We begin with a nanobody, a single-domain antibody, resting on a small bacterial protein: a DUF1659 domain-containing protein from Lactobacillus, whose sequence here may be only one domain of the whole. Both chains are numbered straight along the sequences shown, with no antibody numbering scheme.

Target, the DUF1659 domain-containing protein: MKTNLVEQSVKFGFSGAKYKDNLKERTFKNLKLDADAQKVAQVGRALSTLQKDDGLQSAMLIQHHELELDANE

Binder, the starting nanobody: QVQLVESGGRLVQTGGSLRLSCAASGDTFGIYLSGWFRQAPGKEREFVAAIIASDGDTYYADSVAGRFTISRDNAKNTVALQMNSLKPEDTAIYYCAAVQQGPGGELSGYWGQGTQVTVSS

Predicted starting complex, target first:
Amino acid sequence: MKTNLVEQSVKFGFSGAKYKDNLKERTFKNLKLDADAQKVAQVGRALSTLQKDDGLQSAMLIQHHELELDANE
Amino acid sequence: QVQLVESGGRLVQTGGSLRLSCAASGDTFGIYLSGWFRQAPGKEREFVAAIIASDGDTYYADSVAGRFTISRDNAKNTVALQMNSLKPEDTAIYYCAAVQQGPGGELSGYWGQGTQVTVSS
């Protein structure tokens, strides 16, 4: 059975005392399907720098794969 | 040091379009990320959009995805934000931002002075 990656997004977790429970999560949709994970993480670090929080705590790539269903079943 | 100057903010009607521009000057070598944030009265400054200098990859806040487009003019050190289908909740001061990456990987952030966008109903 073939699968196709059809959508990718990222959820960043930013730490900081100004955030409730010291955590702010932000989800960014419509990433390029071939996005480089190291570049995505560095974007999170750059955003943390601009936000002046305590740093990027986590980054999660969220991928949706479509299954190609076999019609001969 | 990097200096950022925004332009293009004005009053527009709901459903209208507006293009913001940001010019970078000074020691611009190593700018890794350019972007836009916005701040409405009484609210925290929030991320809007970013573009990566090396490959042009773009990132958008969920609230503006599909309506706003960030772009970069490589030759002129300028970044633009095309804003379509504007809503009253888009009313804010829009700030240009840049992050410079140094030789050791350290990041330095810079802000412009802001340009006011007002969307009337």

How does this nanobody sit? Its main footing is a helical stretch of the target. Binder residues Tyr32, Leu33, Val99 and Leu107 gather around the target's Ala46, while Phe37, Ala97, Val99 and Trp111 meet its Leu50. Ile52 rests on the target's Val43, and Phe47 reaches Phe28 and Leu47. Binder Tyr59 spans the target's Phe28, Leu31 and Val43. Around this greasy centre lie charges: binder Asp55, Asp57 and Asp62 form salt bridges with the target's Lys39, Lys32 and Lys29.

Everything here, structures and binding effects alike, comes from computation; none of it has been measured. Each mutation is made on the current lead, and a variant predicted to bind better takes its place. Try to answer each question before reading on.

## Trial 1: p.Tyr59Glu

What does p.Tyr59Glu do to the interaction with the target? Tyr59 belongs to the binder's second loop, CDR2, and its ring lies against the target's Phe28, Leu31 and Val43. The mutation replaces that ring with a shorter, negatively charged chain.

It loosens the interaction, and by a large margin, according to the prediction. The starting design remains the current lead. The model cannot place the variant with any confidence, so there are no new contacts to read. A likely reason is that a charged side chain is a poor substitute for an aromatic ring among three greasy neighbours.

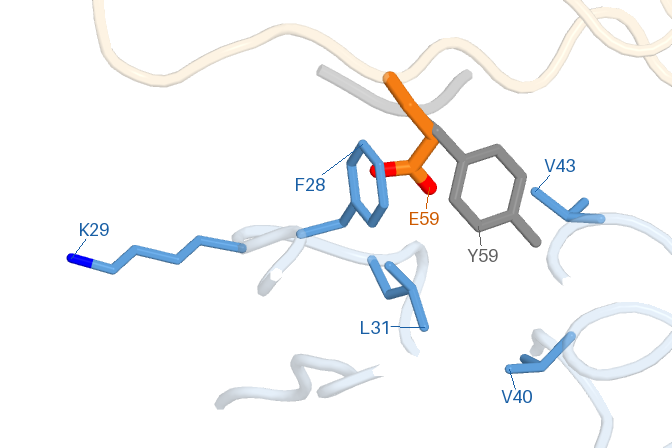
Binder mutation p.Tyr59Glu, with the old side chain in gray, the new one in orange and target residues including Phe28, Leu31 and Val43 in blue. Only one of the repeated predictions is pictured each time, with dashes for its possible hydrogen bonds; the text follows the consensus of the predictions, so the two can differ.

## Trial 2: p.Tyr32Arg

Does p.Tyr32Arg cost us anything in binding to the target? Tyr32 sits in CDR1, where it covers the target's Gln42 and Ala46. Arginine is long and flexible, and it carries a positive charge.

Yes, some binding is predicted to be lost, and the current lead stands. Arg32 keeps only a marginal contact with the target's Gln42 and none with Ala46. Perhaps the flexible, charged chain simply cannot replace the tyrosine's packing on this surface.

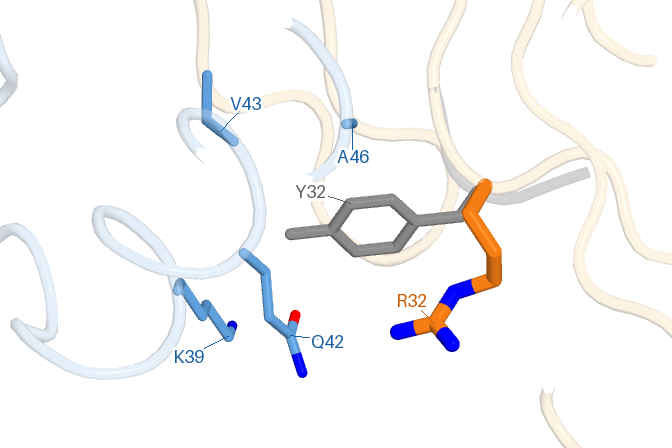
Binder mutation p.Tyr32Arg beside the target's Lys39, Gln42, Val43 and Ala46.

## Trial 3: p.Asp57Gln

What is the verdict on p.Asp57Gln? Asp57, in CDR2, both packs against the target's Lys32 and forms a salt bridge with it. Glutamine is a little longer, still polar, but uncharged. Is giving up that charge wise?

Favourable: binding is predicted to improve, and this variant becomes the current lead. Gln57 packs on the target's Leu31 and Lys32, and its side chain hydrogen-bonds to the backbone of Lys32. The model also loses the salt bridges from binder Asp55 to Lys39 and from Asp62 to Lys29, so the gain comes despite fewer charge pairs. One reading is that a neutral side chain able to reach the Lys32 backbone serves better here than the charge did.

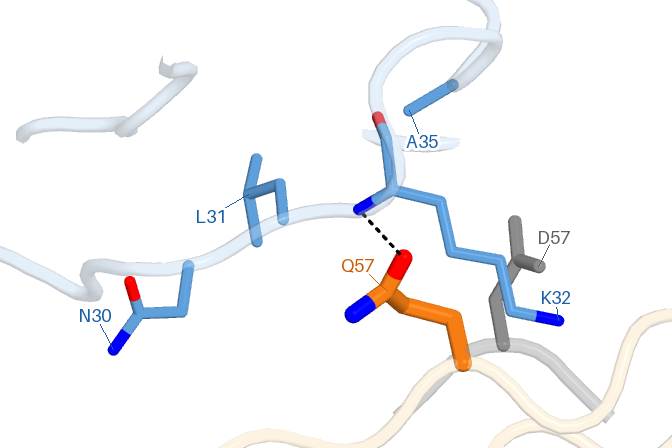
Binder mutation p.Asp57Gln near the target's Asn30, Leu31, Lys32 and Ala35.

## Trial 4: p.Gln101Glu

Suppose we are working through a panel of designs: does p.Gln101Glu make the binder stick better to the target? Gln101 is in CDR3, and it only brushes the target's Gln42. The mutation keeps the length and adds a negative charge.

No, binding is predicted to stay roughly where it was, and the current lead is kept. Glu101 does gain a hydrogen bond to the target's Gln42. Since that partner is neutral, the new charge probably finds little to reward it.

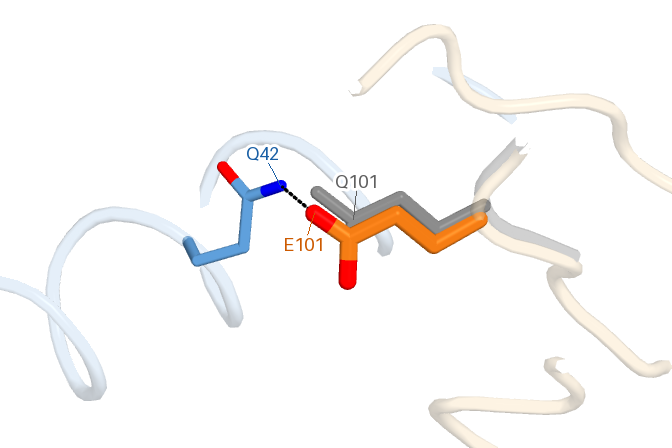
Binder mutation p.Gln101Glu facing the target's Gln42.

## Trial 5: p.Leu33Ile and p.Tyr59Ile

Can we say how binding shifts, if at all, when p.Leu33Ile and p.Tyr59Ile are made together? In the current lead, Leu33 of CDR1 packs on the target's Ala46 and Leu47, and Tyr59 still covers Phe28, Leu31 and Val43. Both replacements are greasy, but isoleucine is branched differently from leucine and lacks tyrosine's ring.

It shifts downward, far downward in the prediction, so the lead does not change. Ile33 now meets the target's Val43 and Ala46 rather than Leu47, while Ile59 keeps Leu31 and Val43 but loses Phe28. Elsewhere, binder Tyr32 gives up its hydrogen bond to the Lys39 backbone. The lost aromatic ring is a plausible contributor, though the pair cannot tell us how much each mutation costs.

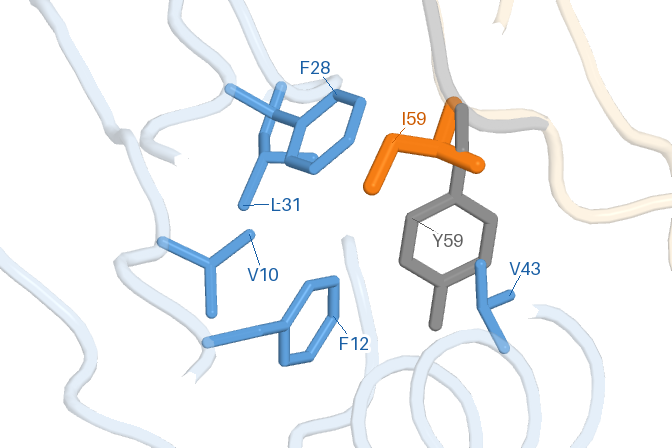
Binder mutation p.Tyr59Ile near the target's Val10, Phe12, Phe28, Leu31 and Val43, with the old binder laid onto the new pose.

## Trial 6: p.Ala97Leu

What does p.Ala97Leu do to the interaction with the target? Ala97, in CDR3, rests against the target's Leu50. Leucine is also greasy, only larger. Does more bulk mean more grip?

The prediction says it loosens the interaction severely, and the current lead holds its place. The model finds no trustworthy position for the variant. Presumably the space beside Leu50 suits a small side chain and has little room for a bigger one.

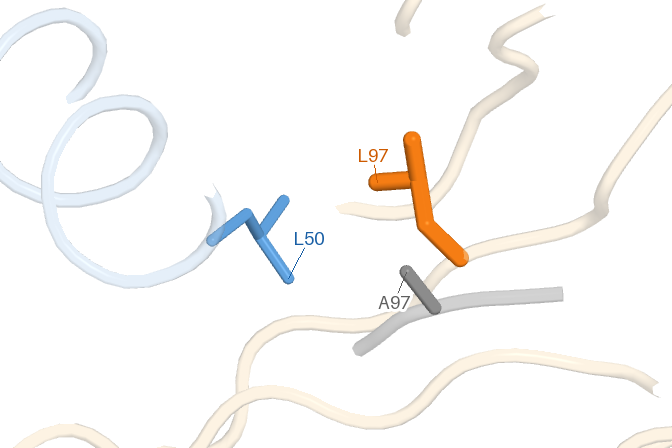
Binder mutation p.Ala97Leu against the target's Leu50.

## Trial 7: p.Gly109Glu

Does p.Gly109Glu cost us anything in binding to the target? Gly109 lies late in CDR3 and has no side chain, so it makes only faint contact with the target's Thr49 and Leu50. Glutamate brings length and a negative charge.

No, it is predicted to gain binding, and it becomes the current lead. Glu109 packs on the target's Thr49 and Lys52 and forms a salt bridge with Lys52. Binder Tyr32 loses its hydrogen bond to the Lys39 backbone and its packing on Val43, yet the overall prediction still improves. The new pairing of opposite charges is the likeliest reason.

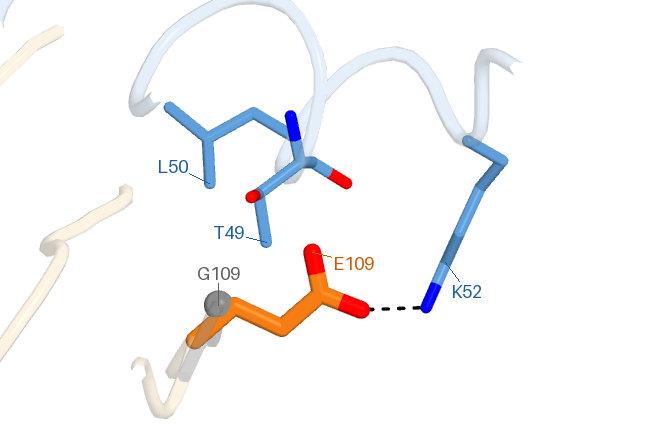
Binder mutation p.Gly109Glu near the target's Thr49, Leu50 and Lys52.

## Trial 8: p.Leu33Thr and p.Glu109Asp

What is the verdict on p.Leu33Thr with p.Glu109Asp? Leu33 now packs on the target's Val43, Ala46 and Leu47. Glu109 holds its salt bridge with Lys52 and also touches Thr49. One mutation makes a greasy residue more polar; the other keeps the charge but shortens the arm.

Unfavourable, with weaker predicted binding; the current lead survives. Thr33 retains only Ala46, and Asp109 touches Thr49 but no longer bridges to Lys52. The shorter acid may fall short of the lysine, and the smaller, more polar Thr33 may also hurt, but the trial does not separate the two.

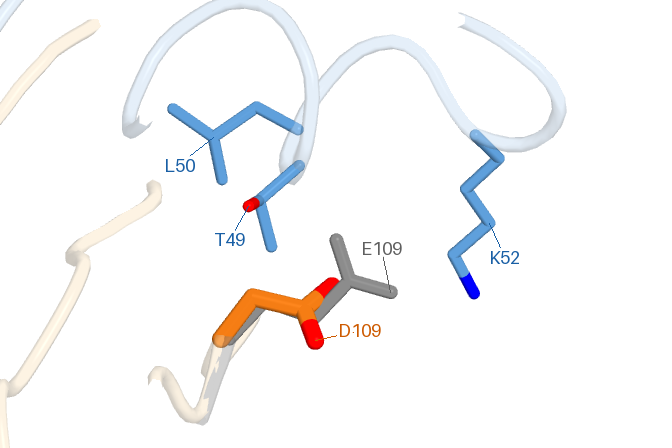
Binder mutation p.Glu109Asp near the target's Thr49, Leu50 and Lys52.

## Trial 9: p.Val99Phe

Back to our panel: does p.Val99Phe make the binder stick better to the target? Val99, in CDR3, packs on the target's Ala46 and Leu50. Phenylalanine offers a much larger greasy surface.

No, it makes predicted binding far worse, and the current lead is unchanged. The variant has no reliable modelled position, so its contacts cannot be judged. The aromatic ring is probably too bulky for this spot.

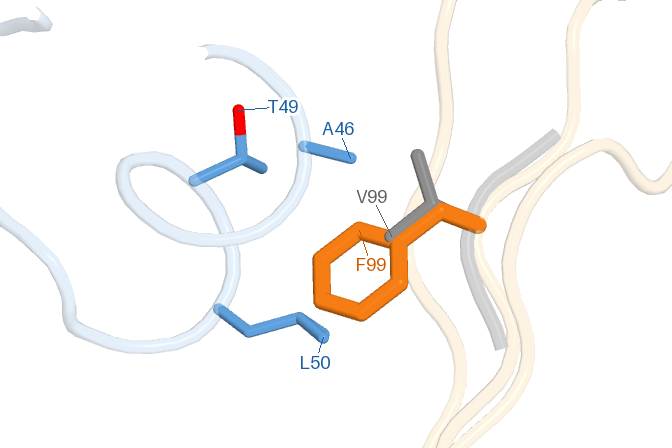
Binder mutation p.Val99Phe near the target's Ala46, Thr49 and Leu50, with the variant laid onto the earlier design's pose.

## Trial 10: p.Val99Thr and p.Glu106Pro

How does binding shift, if at all, with p.Val99Thr and p.Glu106Pro together? Val99 still packs on the target's Ala46 and Leu50. Glu106, also in CDR3, has no steady contact with the target. Threonine is close to valine in size but carries a hydroxyl; proline removes a charge and stiffens the chain.

It shifts upward in the prediction, and the double variant becomes the current lead. Thr99 keeps both of valine's contacts, and Pro106 still touches nothing steadily. The visible change is at binder Tyr32, whose side chain now hydrogen-bonds to the backbones of the target's Lys39 and Val43 and packs on Val43 again. Those bonds may account for the gain, but the contacts do not reveal which mutation brings them about.

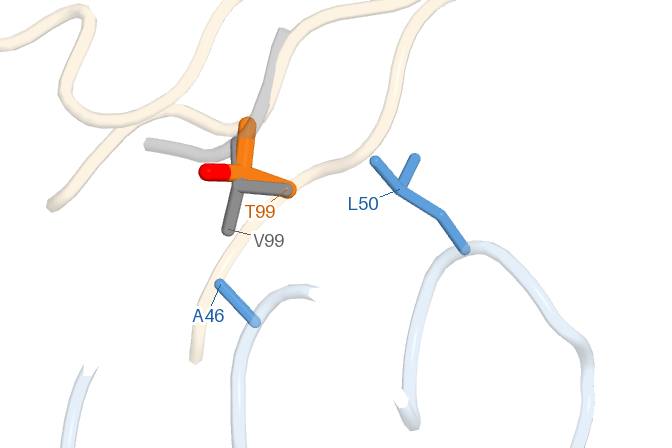
Binder mutation p.Val99Thr beside the target's Ala46 and Leu50.

## Trial 11: p.Gly105Tyr

What does p.Gly105Tyr do to the interaction with the target? Gly105 is a CDR3 residue with no steady contact to the target. Tyrosine is a large addition. Can it find something to hold?

Nothing notable; the interaction is predicted to hold, and the current lead stays. Tyr105 makes no steady contact either. The backbone hydrogen bond from binder Asp55 to Lys32 disappears, as does Leu107's packing on Ala46, without a clear effect on the prediction. A side chain that meets no target residue probably has little to offer.

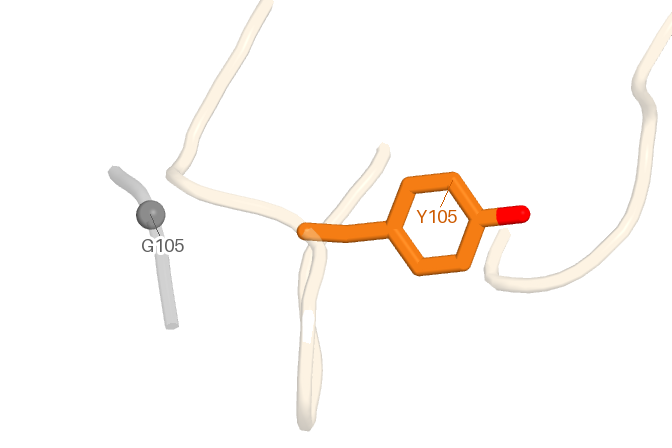
Binder mutation p.Gly105Tyr, with the old binder laid onto the new pose and no target residue close enough to be drawn.

## Trial 12: p.Ala50Asp

Does p.Ala50Asp cost us anything in binding to the target? Ala50, at the start of CDR2, makes no steady contact. Aspartate is larger and negatively charged. Is a residue that touches nothing free to change?

Yes, a great deal of binding is predicted to be lost, and the current lead remains. Asp50 comes only marginally near the target's Leu47, while binder Leu33 loses its packing on that same leucine. A charge introduced so close to a greasy contact is a reasonable suspect.

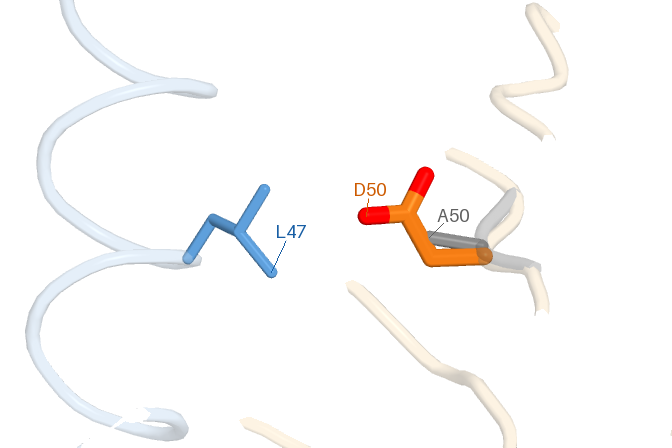
Binder mutation p.Ala50Asp near the target's Leu47.

## Trial 13: p.Tyr59Glu on the current lead

What is the verdict on p.Tyr59Glu now that the residues around it have changed? Tyr59 has the same neighbours as at the outset: the target's Phe28, Leu31 and Val43. Might the newer background absorb the swap?

Unfavourable, with far weaker predicted binding, so the current lead is retained. Again the model offers no dependable position for the variant. The same inference fits: this greasy patch has little use for a charge in place of a ring.

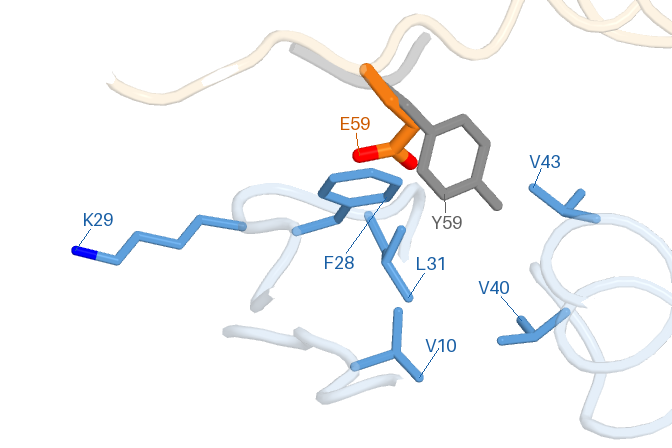
Binder mutation p.Tyr59Glu on the newer background, near target residues including Phe28, Leu31 and Val43.

## Trial 14: p.Gly56Glu and p.Gly105Tyr

Does the combination of p.Gly56Glu and p.Gly105Tyr make the binder stick better to the target? Gly56, in CDR2, barely meets the target's Lys32, and Gly105 has no steady contact. On paper, a glutamate near a lysine sounds promising.

No, predicted binding stays roughly where it was, and so does the current lead. Neither Glu56 nor Tyr105 makes a steady contact, while binder Leu107 trades Ala46 for Thr49. The hoped-for charge pair does not appear in the model, which may be why nothing is gained.

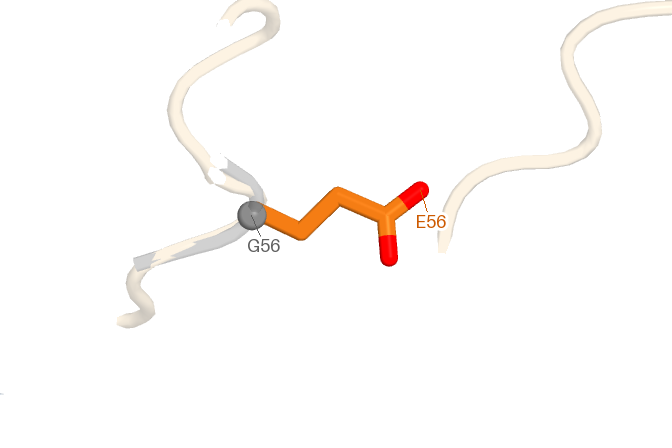
Binder mutation p.Gly56Glu, with no target residue close enough to be drawn.

## Trial 15: p.Gln57Trp

How does binding shift, if at all, with p.Gln57Trp? In the current lead, Gln57 packs on the target's Leu31 and its side chain hydrogen-bonds to the Lys32 backbone. Tryptophan is far larger, with a broad aromatic surface.

It shifts downward in the prediction, and the lead is not replaced. Trp57 touches more of the target, packing on Asn30, Leu31 and Lys32, and its side chain bonds to the Asn30 backbone instead. Extra contact evidently does not guarantee a better prediction; losing the bond to Lys32 may matter more.

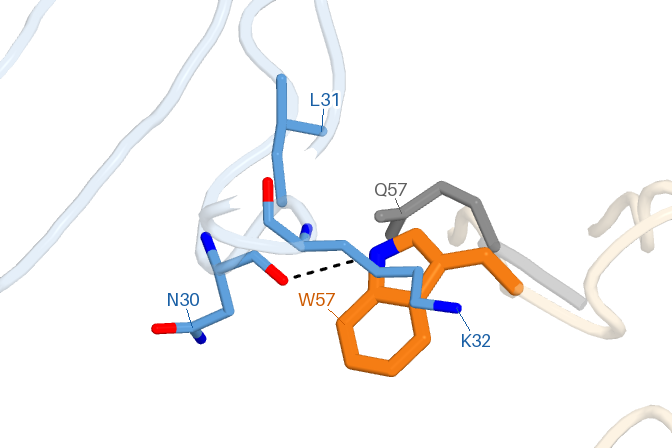
Binder mutation p.Gln57Trp near the target's Asn30, Leu31 and Lys32.

## Trial 16: p.Gln101Asn

What does p.Gln101Asn do to the interaction with the target? Gln101 still only grazes the target's Gln42. Asparagine has the same chemistry on a shorter chain.

Nothing notable; the interaction is predicted to hold, and the current lead is kept. Asn101 grazes Gln42 just as lightly. With so slight a contact at the outset, shortening the chain probably has little to take away.

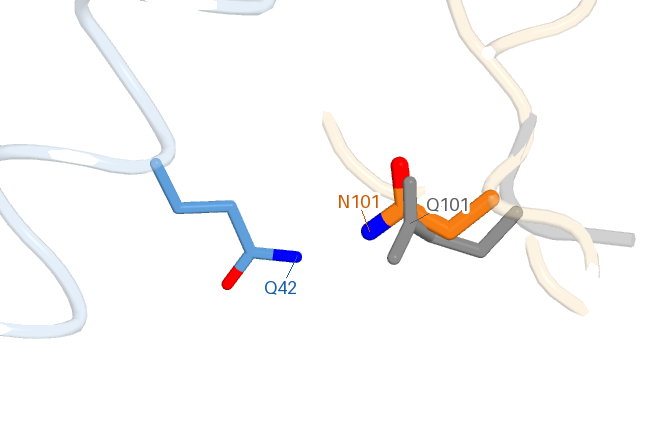
Binder mutation p.Gln101Asn facing the target's Gln42.

## Trial 17: p.Ile52Val and p.Ala97Asp

Do p.Ile52Val and p.Ala97Asp together cost us anything in binding to the target? Ile52, in CDR2, packs on the target's Val43, and Ala97 packs on Leu50. One mutation trims a greasy side chain; the other introduces a charge.

Yes, much of the binding is predicted to be lost, and the current lead stands. Val52 hardly reaches Val43, and Tyr32 loses its hydrogen bonds to the Lys39 and Val43 backbones. Asp97 still packs on Leu50, but a charge is an unlikely partner for a leucine. That is a suspicion only, since both mutations arrive together.

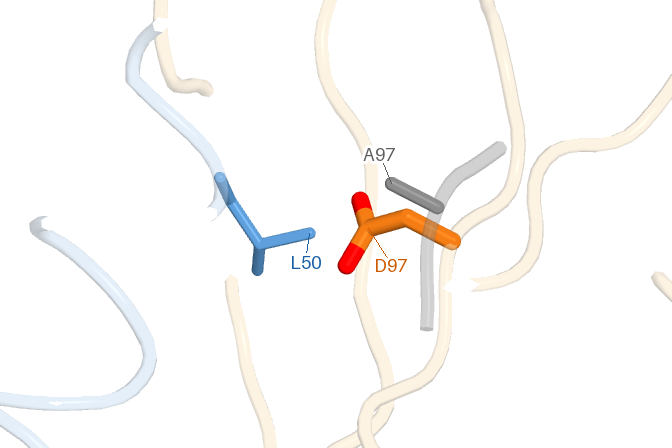
Binder mutation p.Ala97Asp against the target's Leu50.

## Trial 18: p.Tyr32Val and p.Tyr59Pro

What is the verdict on p.Tyr32Val with p.Tyr59Pro? Tyr32 packs on the target's Gln42, Val43 and Ala46 and hydrogen-bonds to the backbones of Lys39 and Val43. Tyr59 covers Phe28, Leu31 and Val43. Both rings go at once.

Unfavourable, with far weaker predicted binding; the current lead does not move. Val32 keeps the packing but has no side-chain group to make the hydrogen bonds, and Pro59 keeps only Phe28. Losing two tyrosines' worth of polar and aromatic contact is a fair explanation, though their shares remain unknown.

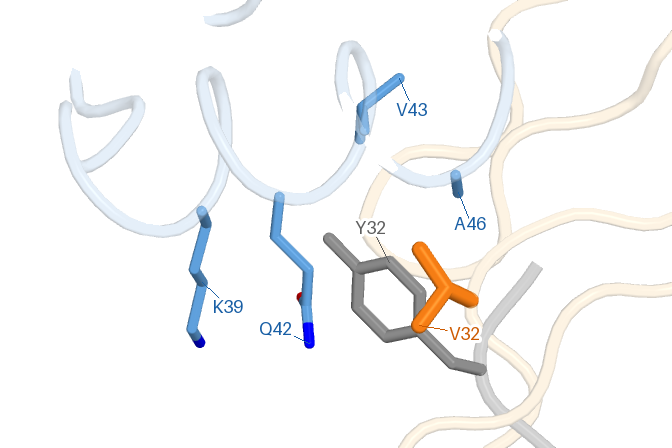
Binder mutation p.Tyr32Val near the target's Lys39, Gln42, Val43 and Ala46.

## Trial 19: p.Gln57Thr

Does p.Gln57Thr make the binder stick better to the target? Gln57 holds the target's Leu31 and the backbone of Lys32. Threonine is polar too, but considerably shorter.

No, it makes predicted binding far worse, so the current lead stays in place. Thr57 has only a faint contact with Lys32, and both the packing on Leu31 and the hydrogen bond are gone. The shorter side chain probably lacks the reach.

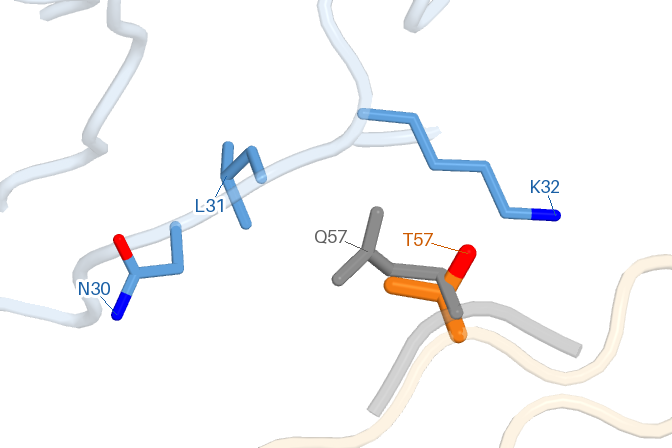
Binder mutation p.Gln57Thr near the target's Asn30, Leu31 and Lys32.

## What this target wants from a binder

The best design overall is the one from trial 10, carrying p.Asp57Gln, p.Gly109Glu, p.Val99Thr and p.Glu106Pro. It is predicted to bind far better than the start, although its modelled interface earns only moderate confidence.

Final binder: QVQLVESGGRLVQTGGSLRLSCAASGDTFGIYLSGWFRQAPGKEREFVAAIIASDGQTYYADSVAGRFTISRDNAKNTVALQMNSLKPEDTAIYYCAATQQGPGGPLSEYWGQGTQVTVSS

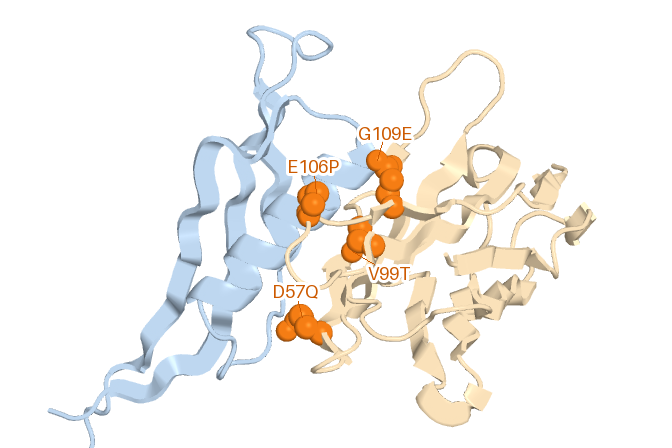
The whole final complex, with the target in pale blue, the binder in pale orange and the side chains that differ from the start as orange spheres.

So what do the predictions favor? At the greasy centre, they favor a tyrosine at binder position 59, over the target's Phe28, Leu31 and Val43. Glutamate fails there on two backgrounds, and isoleucine and proline fail in company with other mutations. Tyrosine is also favored at 32, where it can combine packing with hydrogen bonds to the target's backbone. Leucine remains the best choice seen at 33, though its replacements were only tested in pairs.

Size matters near the target's Ala46 and Leu50. Position 97 favors small alanine: leucine is predicted to do badly, and so is aspartate, in a pair. Position 99 accepts valine or threonine, but not bulky phenylalanine. At position 50, a charge is best avoided even though the alanine there touches nothing steadily.

Around the centre, polar side chains need the right reach. Position 57 favors glutamine, which reaches the Lys32 backbone; aspartate, tryptophan and threonine all rank below it. Position 109 favors glutamate, which pairs with the target's Lys52, while the shorter aspartate loses that bridge in a paired trial. Positions 101 and 105 seem indifferent to the changes tried, and so does 56, tested only alongside 105. The broad lesson is to keep the centre greasy and well fitted, and to place a charge where the target offers an opposite one within reach.